Mutating an antibody Fv against a ribonuclease P protein

An arginine at the very tip of the target's C-terminal tail lies against the antibody's light-chain framework, at one edge of a site made mostly of loops. The target is the protein component of ribonuclease P from Microthrixaceae.

Target sequence: MPSSQGSRPPVGLTWRLTGRQAFHSLRRAGRKGHSGPVTVISAPSSAARPRVAFALSRKVGTAVTRNLIRRRLRALMSEAEQQGRLPINDYLIVGAPAITTLSYPQLRDHLSAAVRSANRPRSGVAR

Starting Fv: VH: QVQLKESGPGLVAPSQSLSITCTVSGFSLTSYGVHWVRQPPGKGLEWLGVIIRSGYTYYNSALMSRLSINRDNSKSQVFLKLNSLQTDDTAIYYCARTDDGRYLAFDYWGQGTLVTVSA VL: DIQMTQSPASLSASVGETVTITCRASENIYEYLAWYQHKQGKSPQLLVYNADDLAEGVPSRFSGSGSGTQFSLKINSLQPEDFGSYYCQHINVRRSTFGGGTKLEIK

Predicted complex (target, then binder):
Amino acid sequence: MPSSQGSRPPVGLTWRLTGRQAFHSLRRAGRKGHSGPVTVISAPSSAARPRVAFALSRKVGTAVTRNLIRRRLRALMSEAEQQGRLPINDYLIVGAPAITTLSYPQLRDHLSAAVRSANRPRSGVAR
Amino acid sequence: QVQLKESGPGLVAPSQSLSITCTVSGFSLTSYGVHWVRQPPGKGLEWLGVIIRSGYTYYNSALMSRLSINRDNSKSQVFLKLNSLQTDDTAIYYCARTDDGRYLAFDYWGQGTLVTVSA
Amino acid sequence: DIQMTQSPASLSASVGETVTITCRASENIYEYLAWYQHKQGKSPQLLVYNADDLAEGVPSRFSGSGSGTQFSLKINSLQPEDFGSYYCQHINVRRSTFGGGTKLEIK
């Protein structure tokens, strides 16, 4: 019963994380990584591709500002997935207010570092 | 007790196909990716391809026309098939595991199986 | 495809010396680089992942560094068990490329 024959999926956008339970489980049980004003929470997923959600509180700024930051974060996560650099997890990206002060390259660097930190094993990788 | 073990034919004639089975234990194939690597005698390691935990496959571009990777999750087995063998396909073949949801490295390897392609 | 250029291909050193092996990627691979030790007759073993994270049980005399396109593995105070071959590896979710390897021999 080989339903597991390999195929090449189209590269592209990360899947959107949906469902209230998935979101709350991620917040409660996910592993956190931080870099500057960026926090990434990641958890294992059975999905075929990474799924991403964003949490930007009103403390970050106006709705216009929050939408701009969300669009930048989504573009950066999609870029990482397209390049194969994004491990296949569920992700919640949380922004502190200082996130609005970052240039796009600075945001990329912080997001990348936070993702790596969130995915880091707690006790190291066995050899 | 994570383990991977390769089982292959040993000796195969040119132009035929190679089939190697990687039997895993201590983890589920739906939670981890499995890669294939070979090492020809006196040469370095060469990555062949991967089946990731979702079942998608990706291959070394130099070999992808001859190579396929499949799995049977219920048997905890991953299969490598390499067609149109030549003598320079002689190598030790390894399977290795990666946690493709957390870190990108091969944390466990099989012991390897030597395949000799000779007339 | 990403190419990994590892140097030197061969290195002779004495017990107690410090050695450095380098690896260059043909394009930015961020920190997605691992190092492996491969002794004859055995399977490769992970030393470093994410460029600078030591695998569990690896002695602290090993260290990895670098990001982007330039990476190094440093072995301080070589021990008899450190002789063998070393490989860098670029790896992401979909692909991997090994460097050509470095054979570390007793001088």

Every structure and outcome here is a computed prediction, not a laboratory measurement. Numbering is sequential along each chain, and residues without a heavy-chain or light-chain label belong to the target. Each round mutates the baseline, the best design so far.

Round 1. Consider heavy-chain serine 54 to glutamate with light-chain tyrosine 49 to lysine: predicted affinity falls far below the baseline's. The serine rested against Ala48, and the tyrosine against Pro121 and Val125. Charges may suit these nonpolar contacts poorly, but the mutant has no reliable pose, and neither mutation can be singled out.

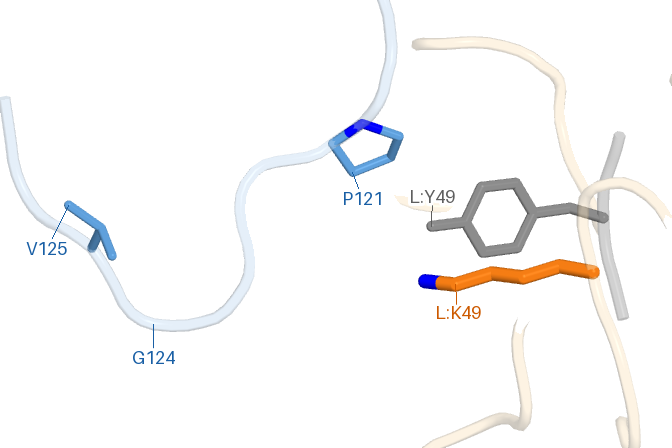
Light-chain tyrosine 49 to lysine near Pro121 and Val125, with the old side chain gray, the new orange and the target blue. In every panel, a dashed line is a polar contact in that particular model; the description keeps to bonds found in a majority of the models.

Round 2. The form with heavy-chain isoleucine 51 to valine and arginine 53 to proline is predicted to grip far less tightly. The isoleucine made no lasting contact, whereas the arginine hydrogen-bonded to the backbone of Ser45 and Ile88. Proline cannot donate such bonds and may distort CDR-H2, although the pose is too uncertain to confirm this.

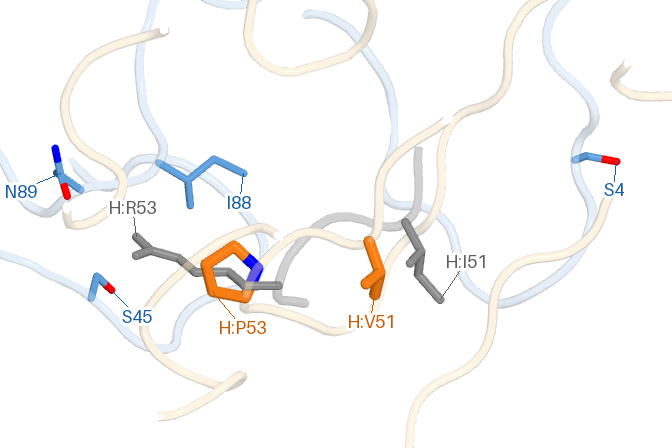
Heavy-chain arginine 53 to proline and isoleucine 51 to valine, with Ser45 and Ile88.

Round 3. Here is what heavy-chain tyrosine 103 to leucine does: it raises predicted affinity. The tyrosine lay on Pro121 and Val125, while the leucine settles against Arg85 and Pro87. Heavy-chain Arg102 and Leu104 take over Pro121, though light-chain Arg94 loses its salt bridge to Glu81. The smaller aliphatic side chain seems to give CDR-H3 a better seat, and it joins the baseline.

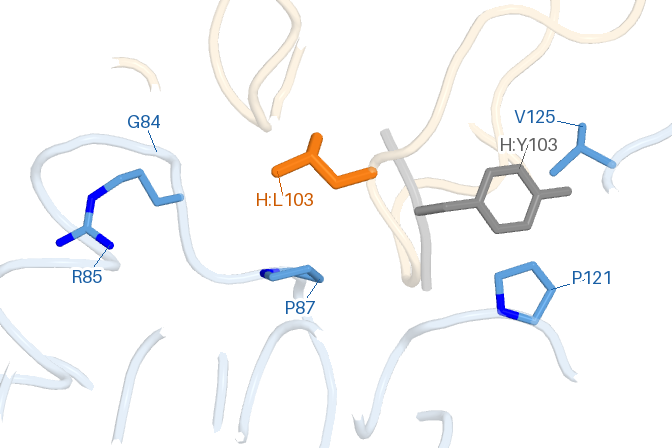
Heavy-chain tyrosine 103 to leucine among Arg85, Pro87, Pro121 and Val125.

Round 4. According to the prediction, heavy-chain tyrosine 56 to leucine with glycine 101 to glutamate makes the binder worse at holding the target. The glutamate keeps the backbone bond to Asn89 and reaches Pro44. The leucine only grazes Gln5 and Ala48, leaving Pro9, and heavy-chain Tyr58 lets go of Pro9 too. That lost packing could be the cost, but the mutations are not separated.

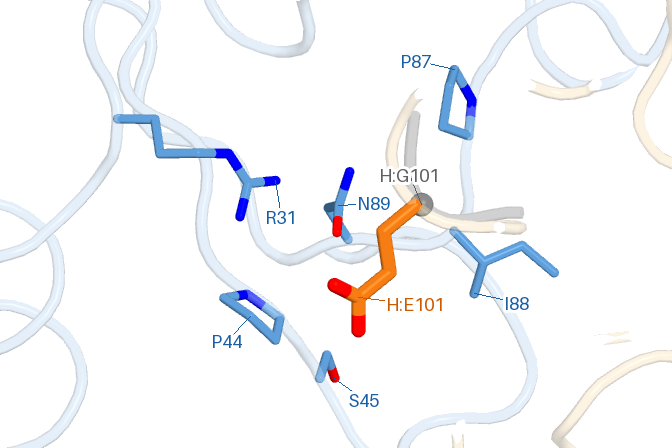
Heavy-chain glycine 101 to glutamate beside Arg31, Pro44 and Asn89.

Round 5. With heavy-chain leucine 104 to valine and light-chain arginine 94 to lysine, predicted affinity improves. Valine keeps the leucine's contact with Pro121. Lysine retains the arginine's contacts with Gly84 and the Glu81 backbone, adds a bond to the Gln82 backbone and restores the Glu81 salt bridge. That pairing is attractive chemistry, but the credit stays with both mutations, and both carry forward.

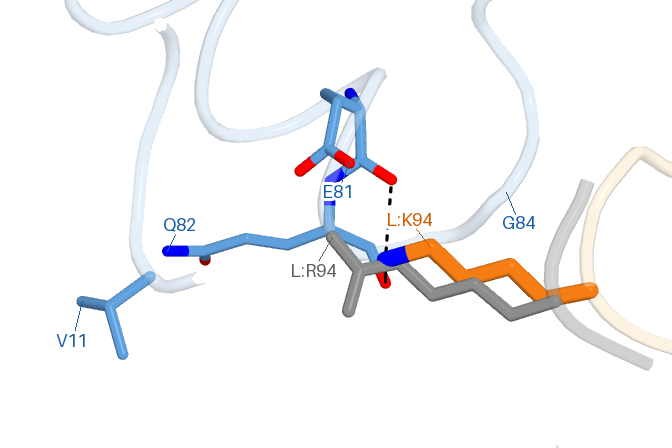
Light-chain arginine 94 to lysine with Glu81, Gln82 and Gly84.

Round 6. Consider heavy-chain aspartate 100 to lysine with light-chain glutamate 56 to tyrosine: predicted affinity is lowered. The aspartate touched Ile88 and shared a backbone bond with it; the lysine finds no stable partner. The tyrosine lies against Arg127 but gives up the glutamate's backbone bonds to Val125 and Arg127.

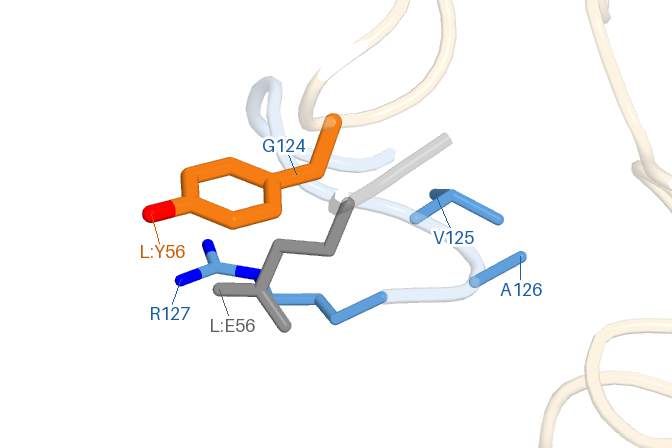
Light-chain glutamate 56 to tyrosine beside Val125 and Arg127.

Round 7. The form with heavy-chain threonine 57 to serine and arginine 102 to methionine is expected to grip about as tightly, so the baseline stays. Serine trades contacts with Gly6 for a backbone bond to Ser3. Methionine loses the arginine's bond to the Ser123 backbone but still covers Pro121, suggesting that a long side chain can serve here without a charge.

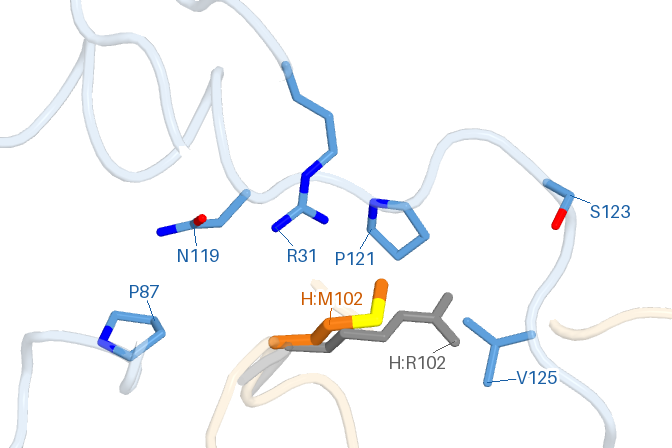
Heavy-chain arginine 102 to methionine near Pro121 and Ser123.

Round 8. On its own, light-chain glutamate 56 to tyrosine leaves predicted affinity essentially unchanged. The backbone bond to Arg127 goes, while the one to Val125 survives, needing no particular side chain. This points to heavy-chain Lys100 as the likelier liability in round 6, perhaps because it brings positive charge to an arginine-rich target.

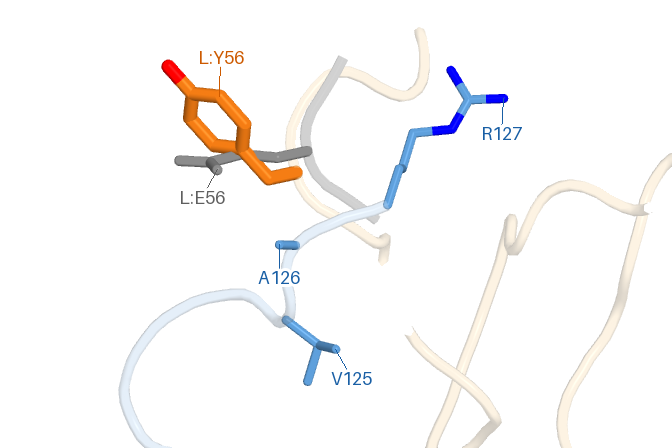
Light-chain glutamate 56 to tyrosine along Val125, Ala126 and Arg127.

Round 9. By the prediction, heavy-chain arginine 102 to lysine makes the binder no better or worse at holding on. Lysine leaves Pro121 and Ser123 and merely brushes Pro87 and Asn119. Heavy-chain Val104 gains Val125, possibly compensating, so even the arginine's packing seems dispensable in this baseline.

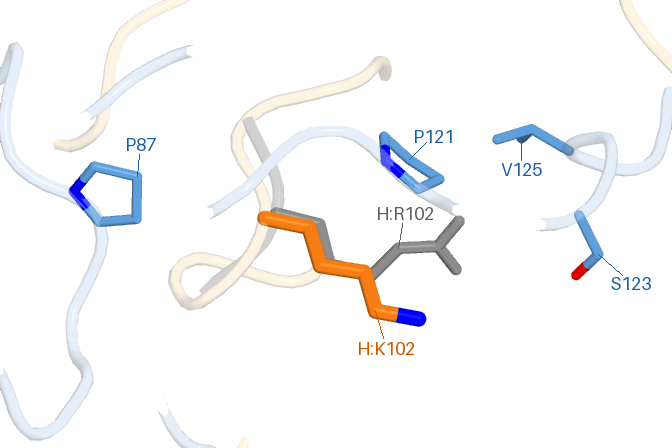
Heavy-chain arginine 102 to lysine with Pro87, Pro121 and Ser123.

Round 10. For heavy-chain tyrosine 58 to isoleucine, predicted affinity is compromised. The tyrosine leaned on Pro9; the isoleucine holds no consistent contact, and heavy-chain Tyr56 also slips off Pro9. Aromatic rings stack well on proline, and a short, branched side chain probably cannot supply that face.

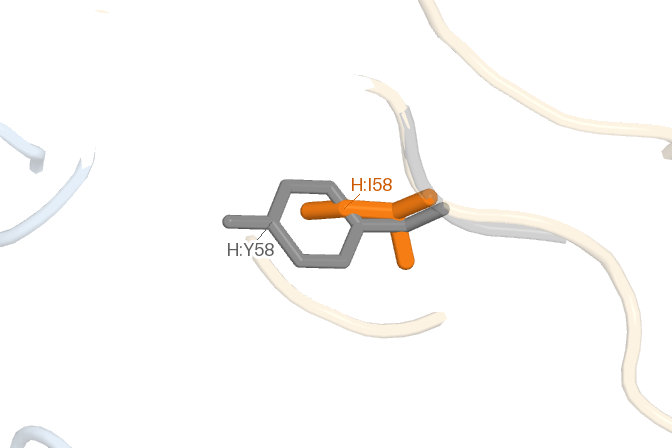
Heavy-chain tyrosine 58 to isoleucine, with the old binder laid onto the new pose and no target residue near enough to draw.

Round 11. Consider heavy-chain glycine 101 to threonine: predicted affinity is raised. Glycine offered only a backbone bond to Asn89. Threonine keeps it, touches Pro44 and hydrogen-bonds to Arg31 through both side chain and backbone. Its hydroxyl and methyl appear well matched to this mixed polar and nonpolar spot. Although heavy-chain Asp100 loses its backbone bond to Ile88, this becomes the baseline.

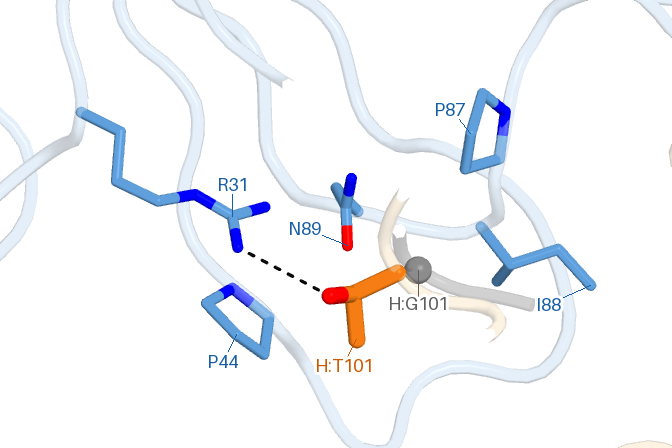
Heavy-chain glycine 101 to threonine with Arg31, Pro44 and Asn89.

Round 12. The form with heavy-chain arginine 53 to tyrosine and threonine 101 to asparagine is predicted to grip less tightly. Tyrosine keeps the arginine's bond to the Ser45 backbone, adds one to Ala47 and packs against Ile88 instead of bonding to it. Asparagine turns toward Ile88 and Asn89, abandoning Arg31 and Pro44.

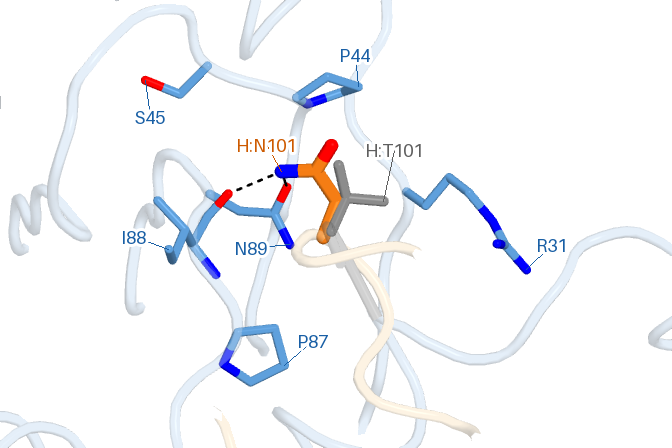
Heavy-chain threonine 101 to asparagine among Arg31, Pro44, Ile88 and Asn89.

Round 13. Taken alone, heavy-chain threonine 101 to asparagine lowers predicted affinity. The amide again bonds to Asn89 and the Ile88 backbone, but these apparently cannot replace the threonine's hold on Arg31 and Pro44. This mutation could therefore account for round 12 without any harm from heavy-chain Tyr53.

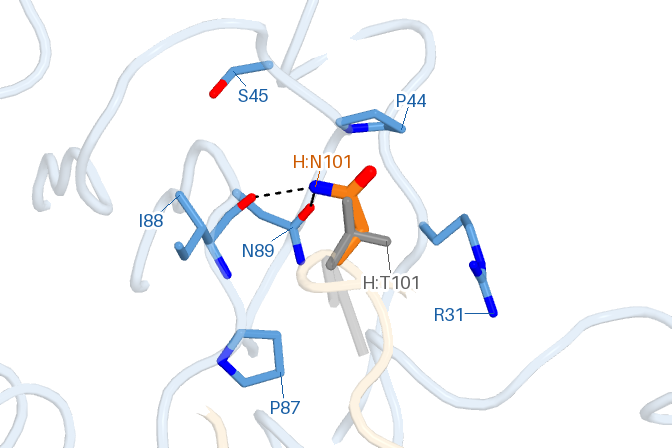
Heavy-chain threonine 101 to asparagine, with Arg31, Pro44, Ile88 and Asn89 shown.

Round 14. According to the prediction, light-chain asparagine 92 to isoleucine weakens the hold. Both side chains touch Gly84, but only asparagine hydrogen-bonds to the backbone of Gln83 and Gly84. Neighboring light-chain Lys94 also loses its bond to the Glu81 backbone. This stretch of exposed main chain seems to need a polar partner.

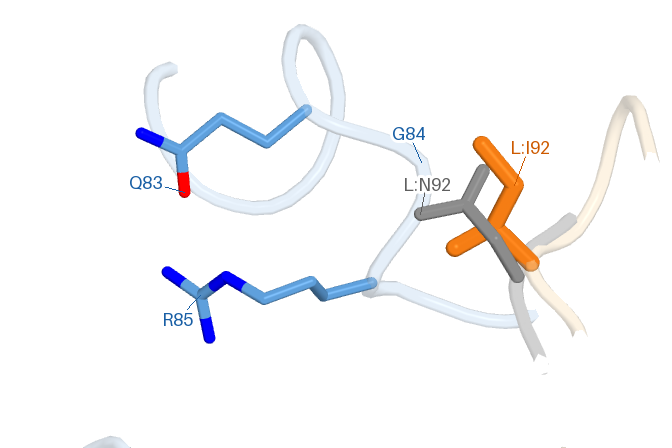
Light-chain asparagine 92 to isoleucine against Gln83 and Gly84.

Round 15. With heavy-chain threonine 101 to asparagine and light-chain glutamate 31 to aspartate, predicted affinity is compromised. The shorter acid keeps the salt bridge to Arg116 but no longer packs against it. Asparagine once more forfeits Arg31 and Pro44, and since it is costly alone, the aspartate's own effect remains unclear.

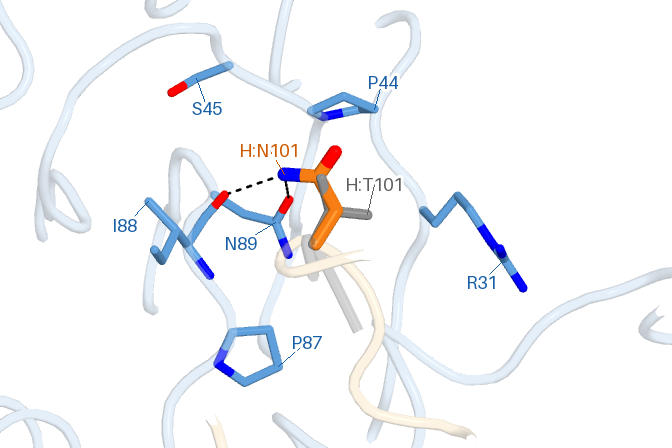
Heavy-chain threonine 101 to asparagine near Arg31, Pro44 and Asn89.

Round 16. Consider heavy-chain glycine 55 to asparagine with tyrosine 56 to glutamine: predicted affinity is about level with the baseline, which stays. The glycine only skimmed the target's N-terminal segment, and the asparagine has no settled contact. Glutamine exchanges the tyrosine's packing on Ser7, Pro9 and Ala48 for a bond to the Ala48 backbone, so a ring appears optional here.

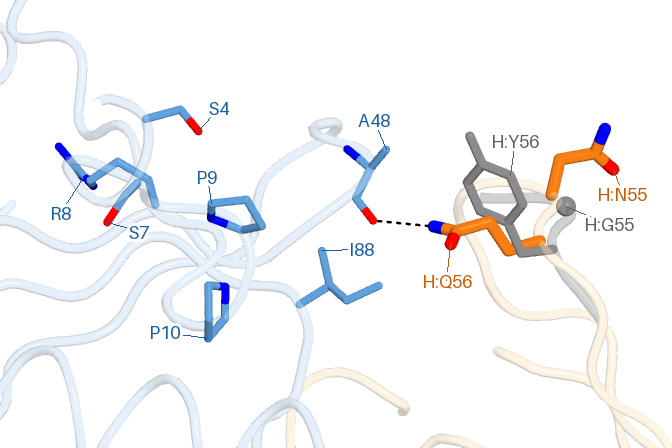
Heavy-chain tyrosine 56 to glutamine and glycine 55 to asparagine, with Ser7, Pro9 and Ala48.

Round 17. The form with heavy-chain arginine 102 to proline and leucine 103 to threonine is predicted to grip far less tightly. Proline gives up Arg31 and the stretch from Asn119 to Pro121, just grazing Pro87, while threonine loses the leucine's seat on Arg85 and Pro87. Heavy-chain Thr101 also releases Arg31 and Pro44. Proline may bend CDR-H3 out of shape, or threonine may be too small and polar; the pair cannot tell us which.

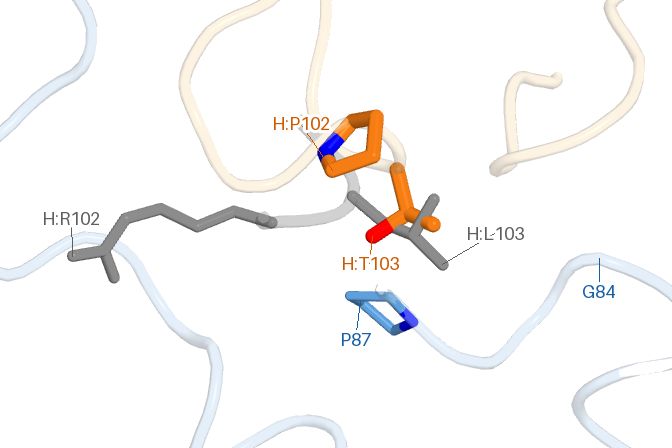
Heavy-chain arginine 102 to proline and leucine 103 to threonine near Gly84 and Pro87, with the old binder laid onto the new pose.

The best design is that of round 11, carrying heavy-chain Thr101, Leu103 and Val104 with light-chain Lys94. It is predicted to bind far better than the start, through a confidently modelled interface.

Final Fv: VH: QVQLKESGPGLVAPSQSLSITCTVSGFSLTSYGVHWVRQPPGKGLEWLGVIIRSGYTYYNSALMSRLSINRDNSKSQVFLKLNSLQTDDTAIYYCARTDDTRLVAFDYWGQGTLVTVSA VL: DIQMTQSPASLSASVGETVTITCRASENIYEYLAWYQHKQGKSPQLLVYNADDLAEGVPSRFSGSGSGTQFSLKINSLQPEDFGSYYCQHINVKRSTFGGGTKLEIK

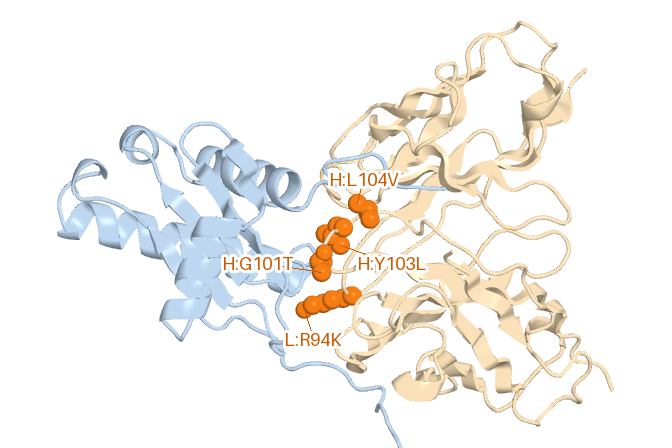
The final complex, with the target pale blue, the binder pale orange and side chains that differ from the start as orange spheres.

The predictions favor a CDR-H3 with threonine at heavy-chain 101 to engage Arg31 and Pro44, and leucine at heavy-chain 103 against Arg85 and Pro87. They also favor an aromatic ring at heavy-chain 58 for Pro9, and a hydrogen-bonding side chain at light-chain 92 for the Gln83 and Gly84 backbone. Light-chain Lys94 at Glu81 and heavy-chain Val104 at Pro121 are supported as a pair. Light-chain Glu31 and Asp53 meet Arg116 and Arg120, though the worth of those salt bridges is not isolated. Light-chain 56 accepts tyrosine, and heavy-chain 102 accepts other long side chains.

The predictions argue against asparagine at heavy-chain 101 and isoleucine at heavy-chain 58 or light-chain 92. On the evidence of paired mutations only, they also discourage lysine at heavy-chain 100, proline at heavy-chain 53 or 102, and new charges facing the nonpolar Ala48, Pro121 and Val125.